Scientist: The target is a glutamate ligase domain-containing protein from Actinomycetes.

Target sequence: QFQLGDYPAPRTLGLSVPGRHWALTARAGLLAAGAGGADLDEIIQGLEGFGGVHRRFQFVGRENGVRVFDDYAHHPTEVRAVLGAAAALVEQEARDGARSRQGRVIVVFQPHLYSRTATFAAEFGAALSLADEVVVLDVYGAREKAMPGVNGALVAQAVTAPVHYQPDMSRVGRQVAGLALPGDVVITMGAGDVTMLGSQILDGLRARPQHGR

Starting minibinder: MKKIRVGGWEYDFEDGSLTFKPKNYPLKSKKEVEEWQKEKKEDREEIEKLVKEEKKKEKKKKQ

In silico complex, binder last:
């Protein structure tokens, strides 16, 4: 590119990023969380704990160009941080020319506990809206009694991205396989049995030559 | 292959899922966002009611 040689390079931000994934992940997470109004110090501390031994953003497998991850996030701040990191990943890959199209982030979120769902439905919706496609499952109640009007549709109500409320766990793998396209990142998210769906999703991707429509 | 639609909501009886696709209308003020959320909630309650009624009709057909 001839124009690049003629530009004076007045640097404004100091040093170029050395190429570590943590630096890119932290920057993208800060931008996404800032748009959501979160405290930057809390975001930084959450990102610094990301990827430890707690099965955070854990790779499960890849099929037909779709990557599946699993994360224990079950509080809106954690959901926001994980989805911000996923968004940064696919954005960086597009900038690096690694893919002909930018991948999307598809989240499969299981709300954990009826009481938490009722308290944080709006905040969950805002955090989940960082994804490109959102699948919300029924609430994992653990030992709590069901609360009238509190189910995954309450969370889906608060999402501003395309959202699917799927209360039937046996349908999730097929549904996600029908949504996903090569280059996409799928994240199963929650503290309940949603973690078991990663293999179901991979099976769905493997078994069907789906076009993701 | 039966589906019901109310506002931006769609229910698919074959897969048992409820889907929302956002409108492309720009929402400029906090009041407009609140009104949009109220409409979205009312539409969800209506589509859920219609889904229940349709499921009752299907049960009666089976006797």
């Amino acid at each position: 590119q001839f124009q690049l040689g003629d530009y004076p390079a007045p640097r404004t931000l100091g040093l170029s990023v050395p190429g570590r994934h943590w630096a890119l992940t932290a920057r993208a997470g800060l931008l996404a969380a800032g748009a959501g109004g979160a405290d930057l110090d809390e975001i930084i501390q959450g990102l610094e704990g990301f990827g430890g031994v707690h099965r955070r953003f854990q790779f499960v497998g890849r099929e037909n160009g779709v990557r599946v991850f699993d994360d224990y996030a079950h509080h809106p701040t954690e959901v926001r941080a994980v989805l911000g990191a996923a968004a940064a990943l696919v954005e960086q890959e597009a900038r690096d020319g690694a893919r002909s199209r930018q991948g999307r982030v598809i989240v499969v979120f299981q709300p954990h506990l009826y009481s938490r769902t009722a308290t944080f439905a709006a905040e969950f919706g805002a955090a989940l809206s960082l994804a490109d496609e959102v699948v919300v499952l029924d609430v994992y109640g653990a030992r709590e009694k069901a609360m009238p009007g509190v189910n995954g549709a309450l969370v889906a109500q608060a999402v501003t991205a395309p959202v699917h409320y799927q209360p039937d766990m046996s349908r999730v793998g097929r549904q996600v396989a029908g949504l996903a396209l090569p280059g996409d990142v799928v994240i199963t998210m929650g503290a309940g049995d949603v973690t078991m769906l990663g293999s179901q999703i991979l099976d769905g991707l493997r078994a069907r030559p789906q076009h993701g429509r | 292959m039966k589906k019901i639609r109310v506002g931006g909501w769609e229910y698919d009886f074959e897969d048992g899922s409820l889907t929302f696709k956002p409108k492309n209308y720009p929402l400029k003020s906090k009041k407009e966002v609140e009104e949009w959320q109220k409409e979205k909630k009312e539409d969800r309650e209506e589509i859920e009611k219609l889904v229940k009624e349709e499921k009752k009709k299907e049960k009666k057909k089976k006797q």

All structures here are computed, so every effect on binding is a prediction rather than a measurement.

What does K to Y at position 40, in the binder's helix, do?

Colleague: Predicted binding is much weaker. The lysine lies against target Q157 and hydrogen-bonds to the backbone of Q157 and V159, while the variant has no reliable placement. A rigid ring probably cannot replace a flexible amine reaching for backbone carbonyls.

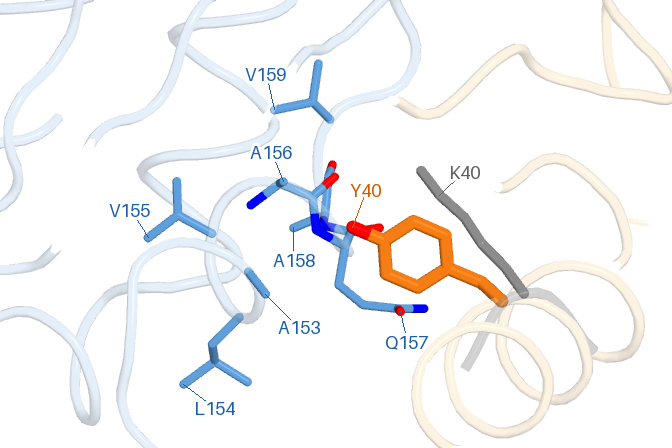
K to Y at position 40, overlaid on the earlier pose near target Q157 and V159, with the old side chain gray, the new orange and target residues blue. Only one of the repeated predictions is pictured each time, with dashes for its possible hydrogen bonds; only those that persist from model to model count as bonds in the text.

Scientist: And that mutation with E to S at loop position 14 and F to I at position 20, in the third strand?

Colleague: Predicted affinity again decreases sharply. In the incumbent, still the starting design, E14 grazes target R171 and F20 pairs its backbone with target V163. No convincing complex forms, and the tyrosine alone could account for that.

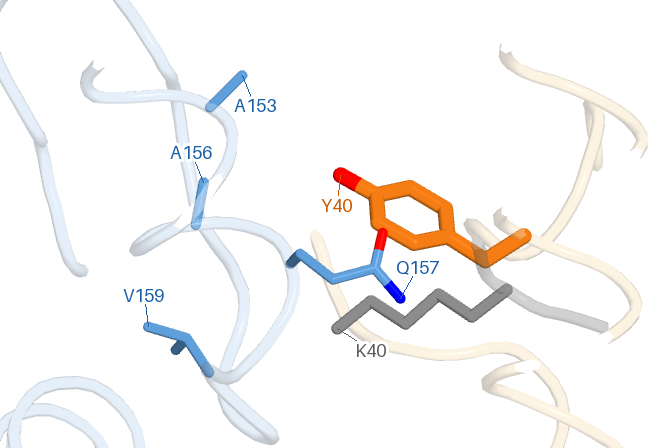
K to Y at position 40, overlaid on the earlier pose beside target A156, Q157 and V159.

Scientist: What about E to M at position 14, T to S at strand position 19 and K to H at position 40?

Colleague: Together they are predicted to weaken binding. Binder M14 gains a backbone hydrogen bond to target R171, and S19 keeps threonine's contacts with target H164. But binder H40 only brushes target Q157, apparently too short for lysine's hydrogen bonds, which makes it the likeliest cause.

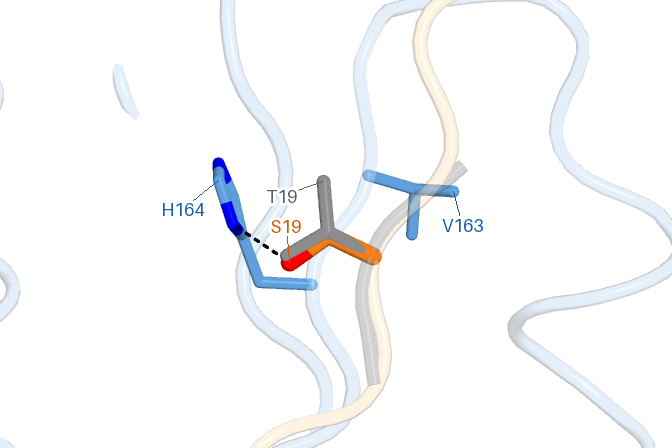
T to S at position 19, beside target V163 and H164.

Scientist: Suppose K to H at position 40 comes with R to F at position 44, a helical turn away?

Colleague: That is predicted to be strongly deleterious. Binder K40 and R44 both hydrogen-bond to target Q157, and without these long donors the variant finds no dependable pose.

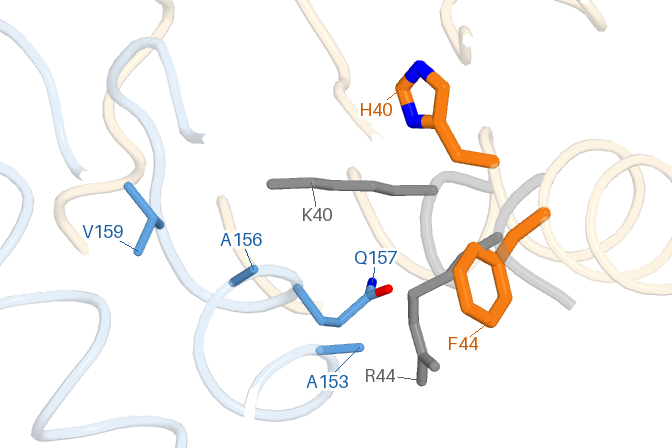
R to F at position 44 and K to H at position 40, overlaid on the earlier pose near target A153 and Q157.

Scientist: How about T to S at position 19, K to D at loop position 28 and K to A at helix position 52?

Colleague: Predicted binding is stronger, and this becomes the incumbent. The contacts don't explain why: binder S19 holds target H164 as threonine does, positions 28 and 52 make no lasting contact, and binder L18 loses its packing against target Y165.

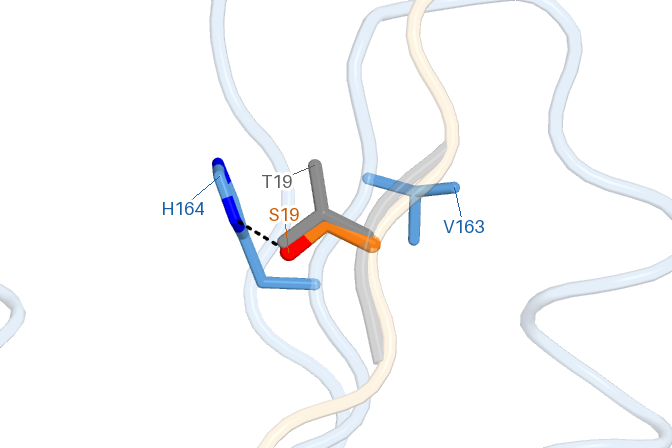
T to S at position 19, with target V163 and H164.

Scientist: Next, G to I at position 16 and L to F at position 18, both in the third strand, with K to R at position 40?

Colleague: Predicted affinity decreases greatly, and the pose becomes uncertain. Binder G16 skims target Y165 to P167, L18 pairs with target Y165, and K40 bonds to the target backbone at A156, Q157 and V159. Added bulk may crowd either the strand or the lysine's site.

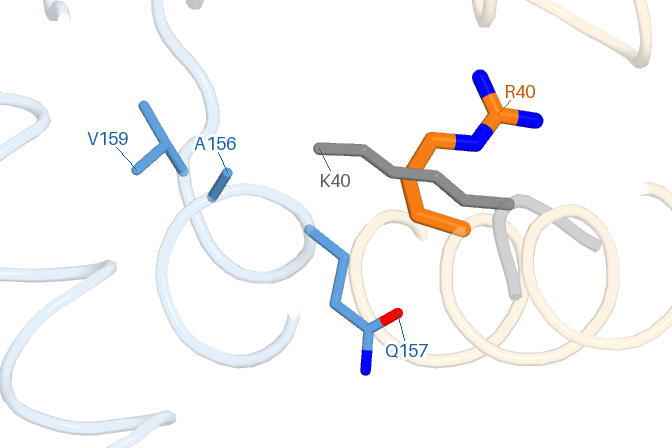
K to R at position 40, beside target A156, Q157 and V159.

Scientist: Within that strand, what of S to P at position 17, L to E at position 18 and F to S at position 20?

Colleague: They are predicted to weaken binding severely, leaving no trustworthy pose. The original residues run along target Q166, Y165 and V163. Proline may distort the strand, and losing hydrophobic side chains may loosen the binder's fold.

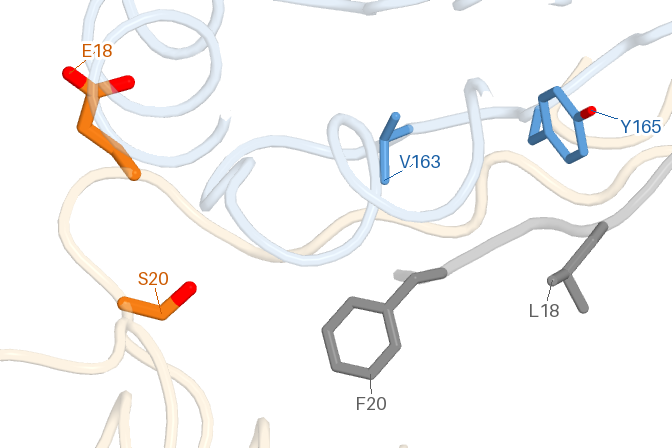
L to E at position 18 and F to S at position 20, overlaid on the earlier pose by target V163 and Y165.

Scientist: And the reversion, A to K at position 52?

Colleague: It is predicted to be neutral, so A52 stays. Neither residue steadily touches the target, and the earlier gain probably comes from binder S19, D28 or both.

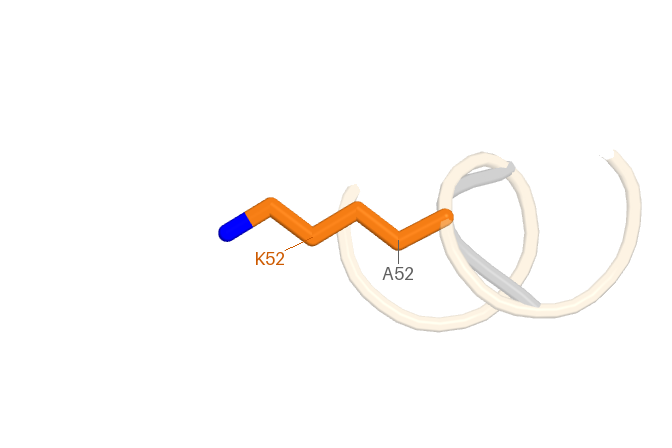
A to K at position 52, with the old binder overlaid on the new pose.

Scientist: What does D to L at loop position 15 do?

Colleague: Predicted affinity increases, and L15 is carried forward. It keeps the backbone hydrogen bond to target Q166 and now rests against target R174, plausibly suiting arginine's nonpolar stem. Binder E14 also gains a salt bridge to R174, and binder S17 a hydrogen bond to target Q175.

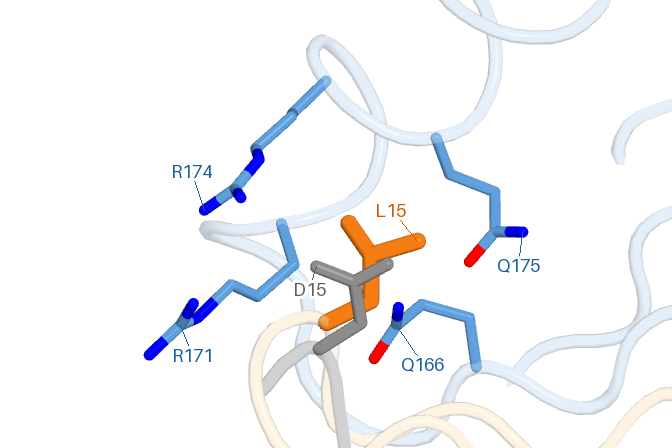
D to L at position 15, among target Q166, R171, R174 and Q175.

Scientist: And R to P at position 44?

Colleague: Predicted binding is weaker. Arginine packs against target A153 and hydrogen-bonds to Q157, which proline hardly reaches. Proline may also bend the helix. The binder shifts, gaining contacts through Y25 but losing those from W36 to target T160 and from K40 to the target's Q157 backbone.

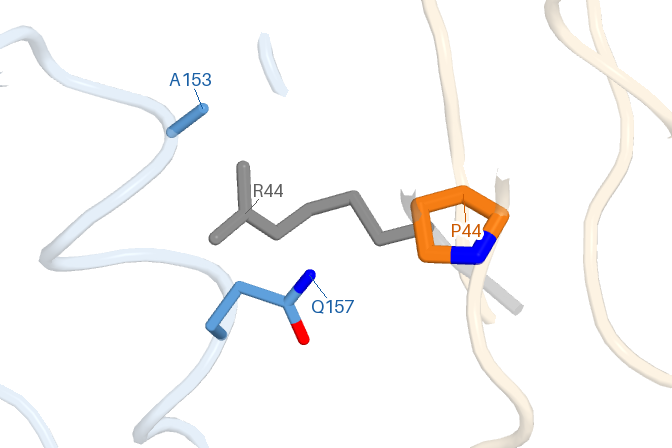
R to P at position 44, near target A153 and Q157.

Scientist: What about L to F at position 15?

Colleague: That is predicted to be deleterious, so leucine stays. Phenylalanine keeps the same contacts and adds packing against target Q175, so they offer no clear explanation.

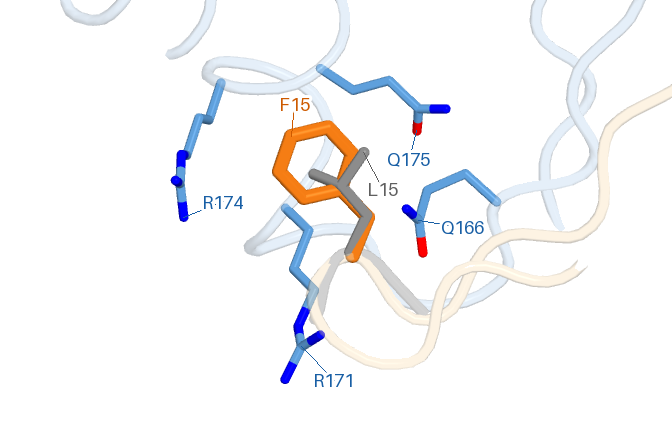
L to F at position 15 near target Q166, R174 and Q175, with the old binder overlaid on the new pose.

Scientist: Take S to H at position 19 with, in the helix, Q to N at position 37 and E to Q at position 48.

Colleague: Predicted binding is far weaker. Binder H19 loses the hydrogen bond to target H164, the shorter N37 lets go of target Q157, and W36 leaves target T160. Position 48 remains marginal. The lost hydrogen bonds probably matter, though no mutation is isolated.

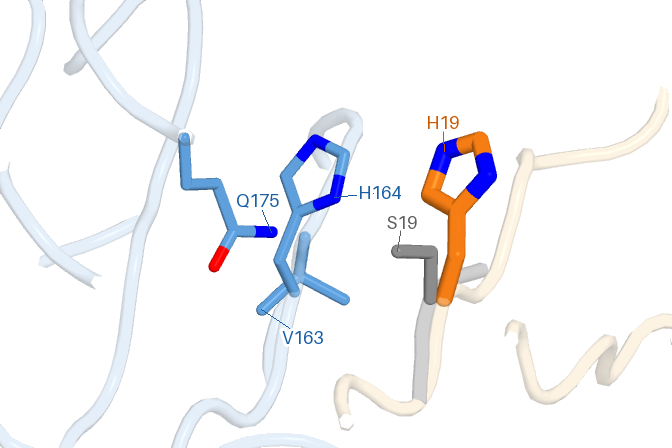
S to H at position 19, near target V163, H164 and Q175.

Scientist: How do S to E at position 17 and R to Y at position 44 fare?

Colleague: Predicted affinity decreases steeply, with no credible docking. Binder S17 sits against target Q166 and bonds to Q175, where glutamate may not fit. Tyrosine may also fail to replace arginine's bond to target Q157.

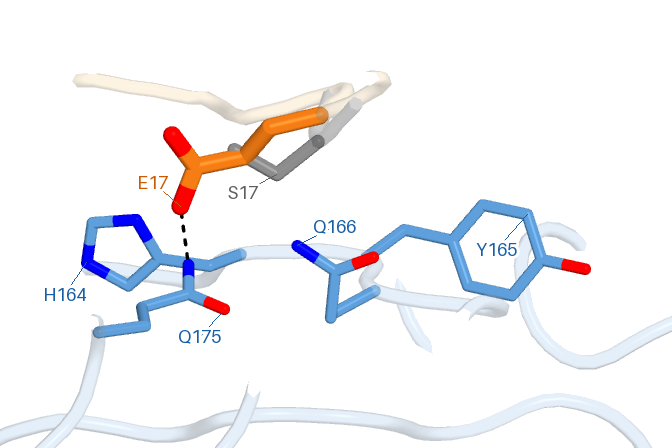
S to E at position 17, near target Q166 and Q175.

Scientist: And K to F at loop position 21 with K to L at helix position 41?

Colleague: The pair is predicted to be beneficial, and both join the incumbent. Binder F21 lies against target H164, where lysine makes no stable contact, and L41 turns a glancing touch on target Q157 into packing. Binder R44 adds a hydrogen bond to the target's A153 backbone. Either new side chain may help by covering the face of a polar group.

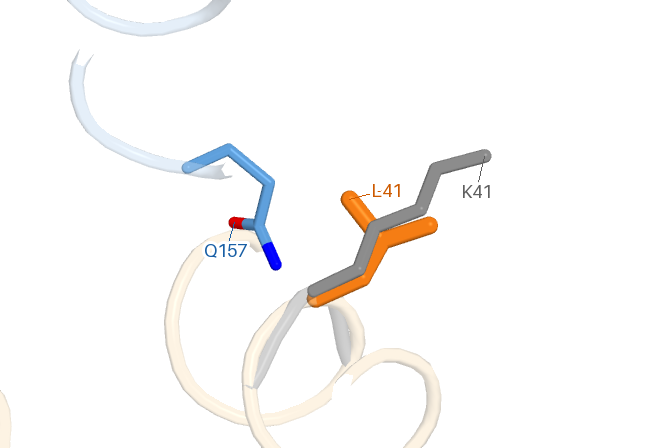
K to L at position 41, beside target Q157.

Scientist: What about E to A at helix position 32?

Colleague: Predicted affinity is essentially unchanged, and E32 stays. Neither side chain engages the target.

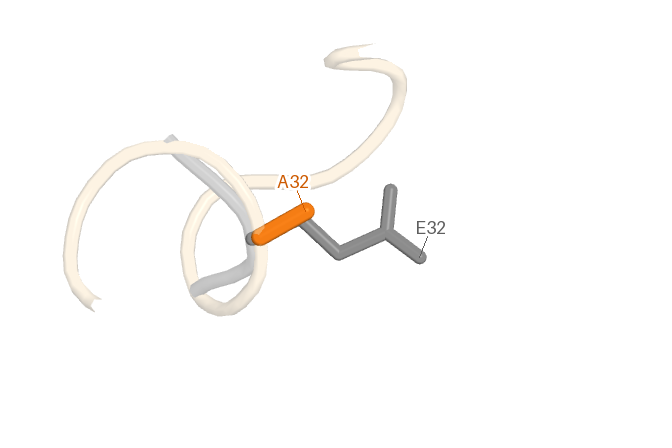
E to A at binder position 32.

Scientist: Then G to E at position 16, L to T at position 18 and E to L at position 48?

Colleague: These are predicted to weaken binding greatly. Binder E16 gains a salt bridge to target R171 and T18 keeps the pairing with target Y165, but binder W9 and Q37 lose target Q157, and L48 makes no steady contact. The new charge pair seemingly cannot repay those losses.

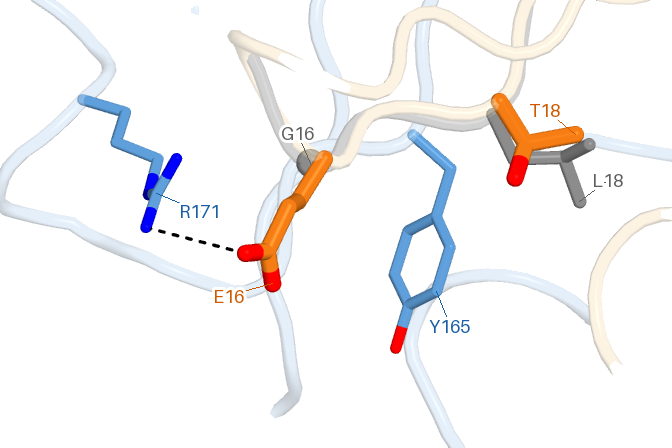
G to E at position 16 and L to T at position 18, beside target Y165 and R171.

Scientist: Along the helix, what of E to A at position 32, Q to M at position 37 and E to R at position 58?

Colleague: The variant is predicted to be neutral, so the incumbent stands. Binder M37 keeps the backbone hydrogen bond to target Q157 and swaps the side-chain one for packing against target A158, perhaps an even trade. Positions 32 and 58 stay off the interface.

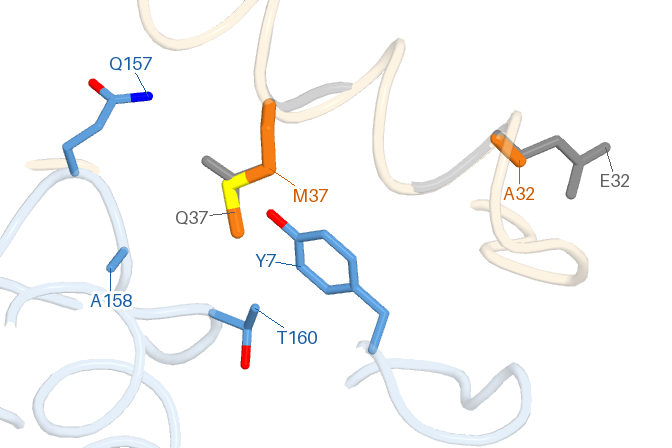
Q to M at position 37 and E to A at position 32, with target Q157, A158 and T160 and the old binder overlaid on the new pose.

Scientist: Which design is best overall?

Colleague: The one carrying L15, S19, F21, D28, L41 and A52, whose predicted binding is much stronger than the starting design's, with a confidently modeled interface.

Final sequence: MKKIRVGGWEYDFELGSLSFFPKNYPLDSKKEVEEWQKEKLEDREEIEKLVAEEKKKEKKKKQ

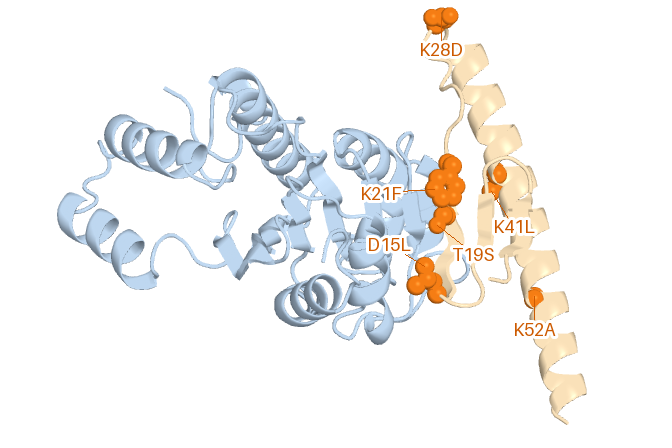
The final complex, with the target pale blue, the binder pale orange and side chains that differ from the start as orange spheres.

Scientist: So what does this target want from a binder?

Colleague: The predictions favor a strand whose positions 18 and 20 pair backbones with target Y165 and V163, with small hydroxyl side chains at 17 and 19 bonding to target Q175 and H164. They also favor surrounding target Q157 with long donors at binder K40 and R44, packing from W9 and L41, and glutamine or methionine at 37.

Around these, they favor nonpolar contacts: binder L15 against target R174, F21 against target H164, and P22 and W36 against target T160. They disfavor rings at position 40, proline at 44 and phenylalanine in place of leucine at 15. Less certainly, since the mutations come in groups, they argue against enlarging binder G16 or putting proline or glutamate into the pairing strand.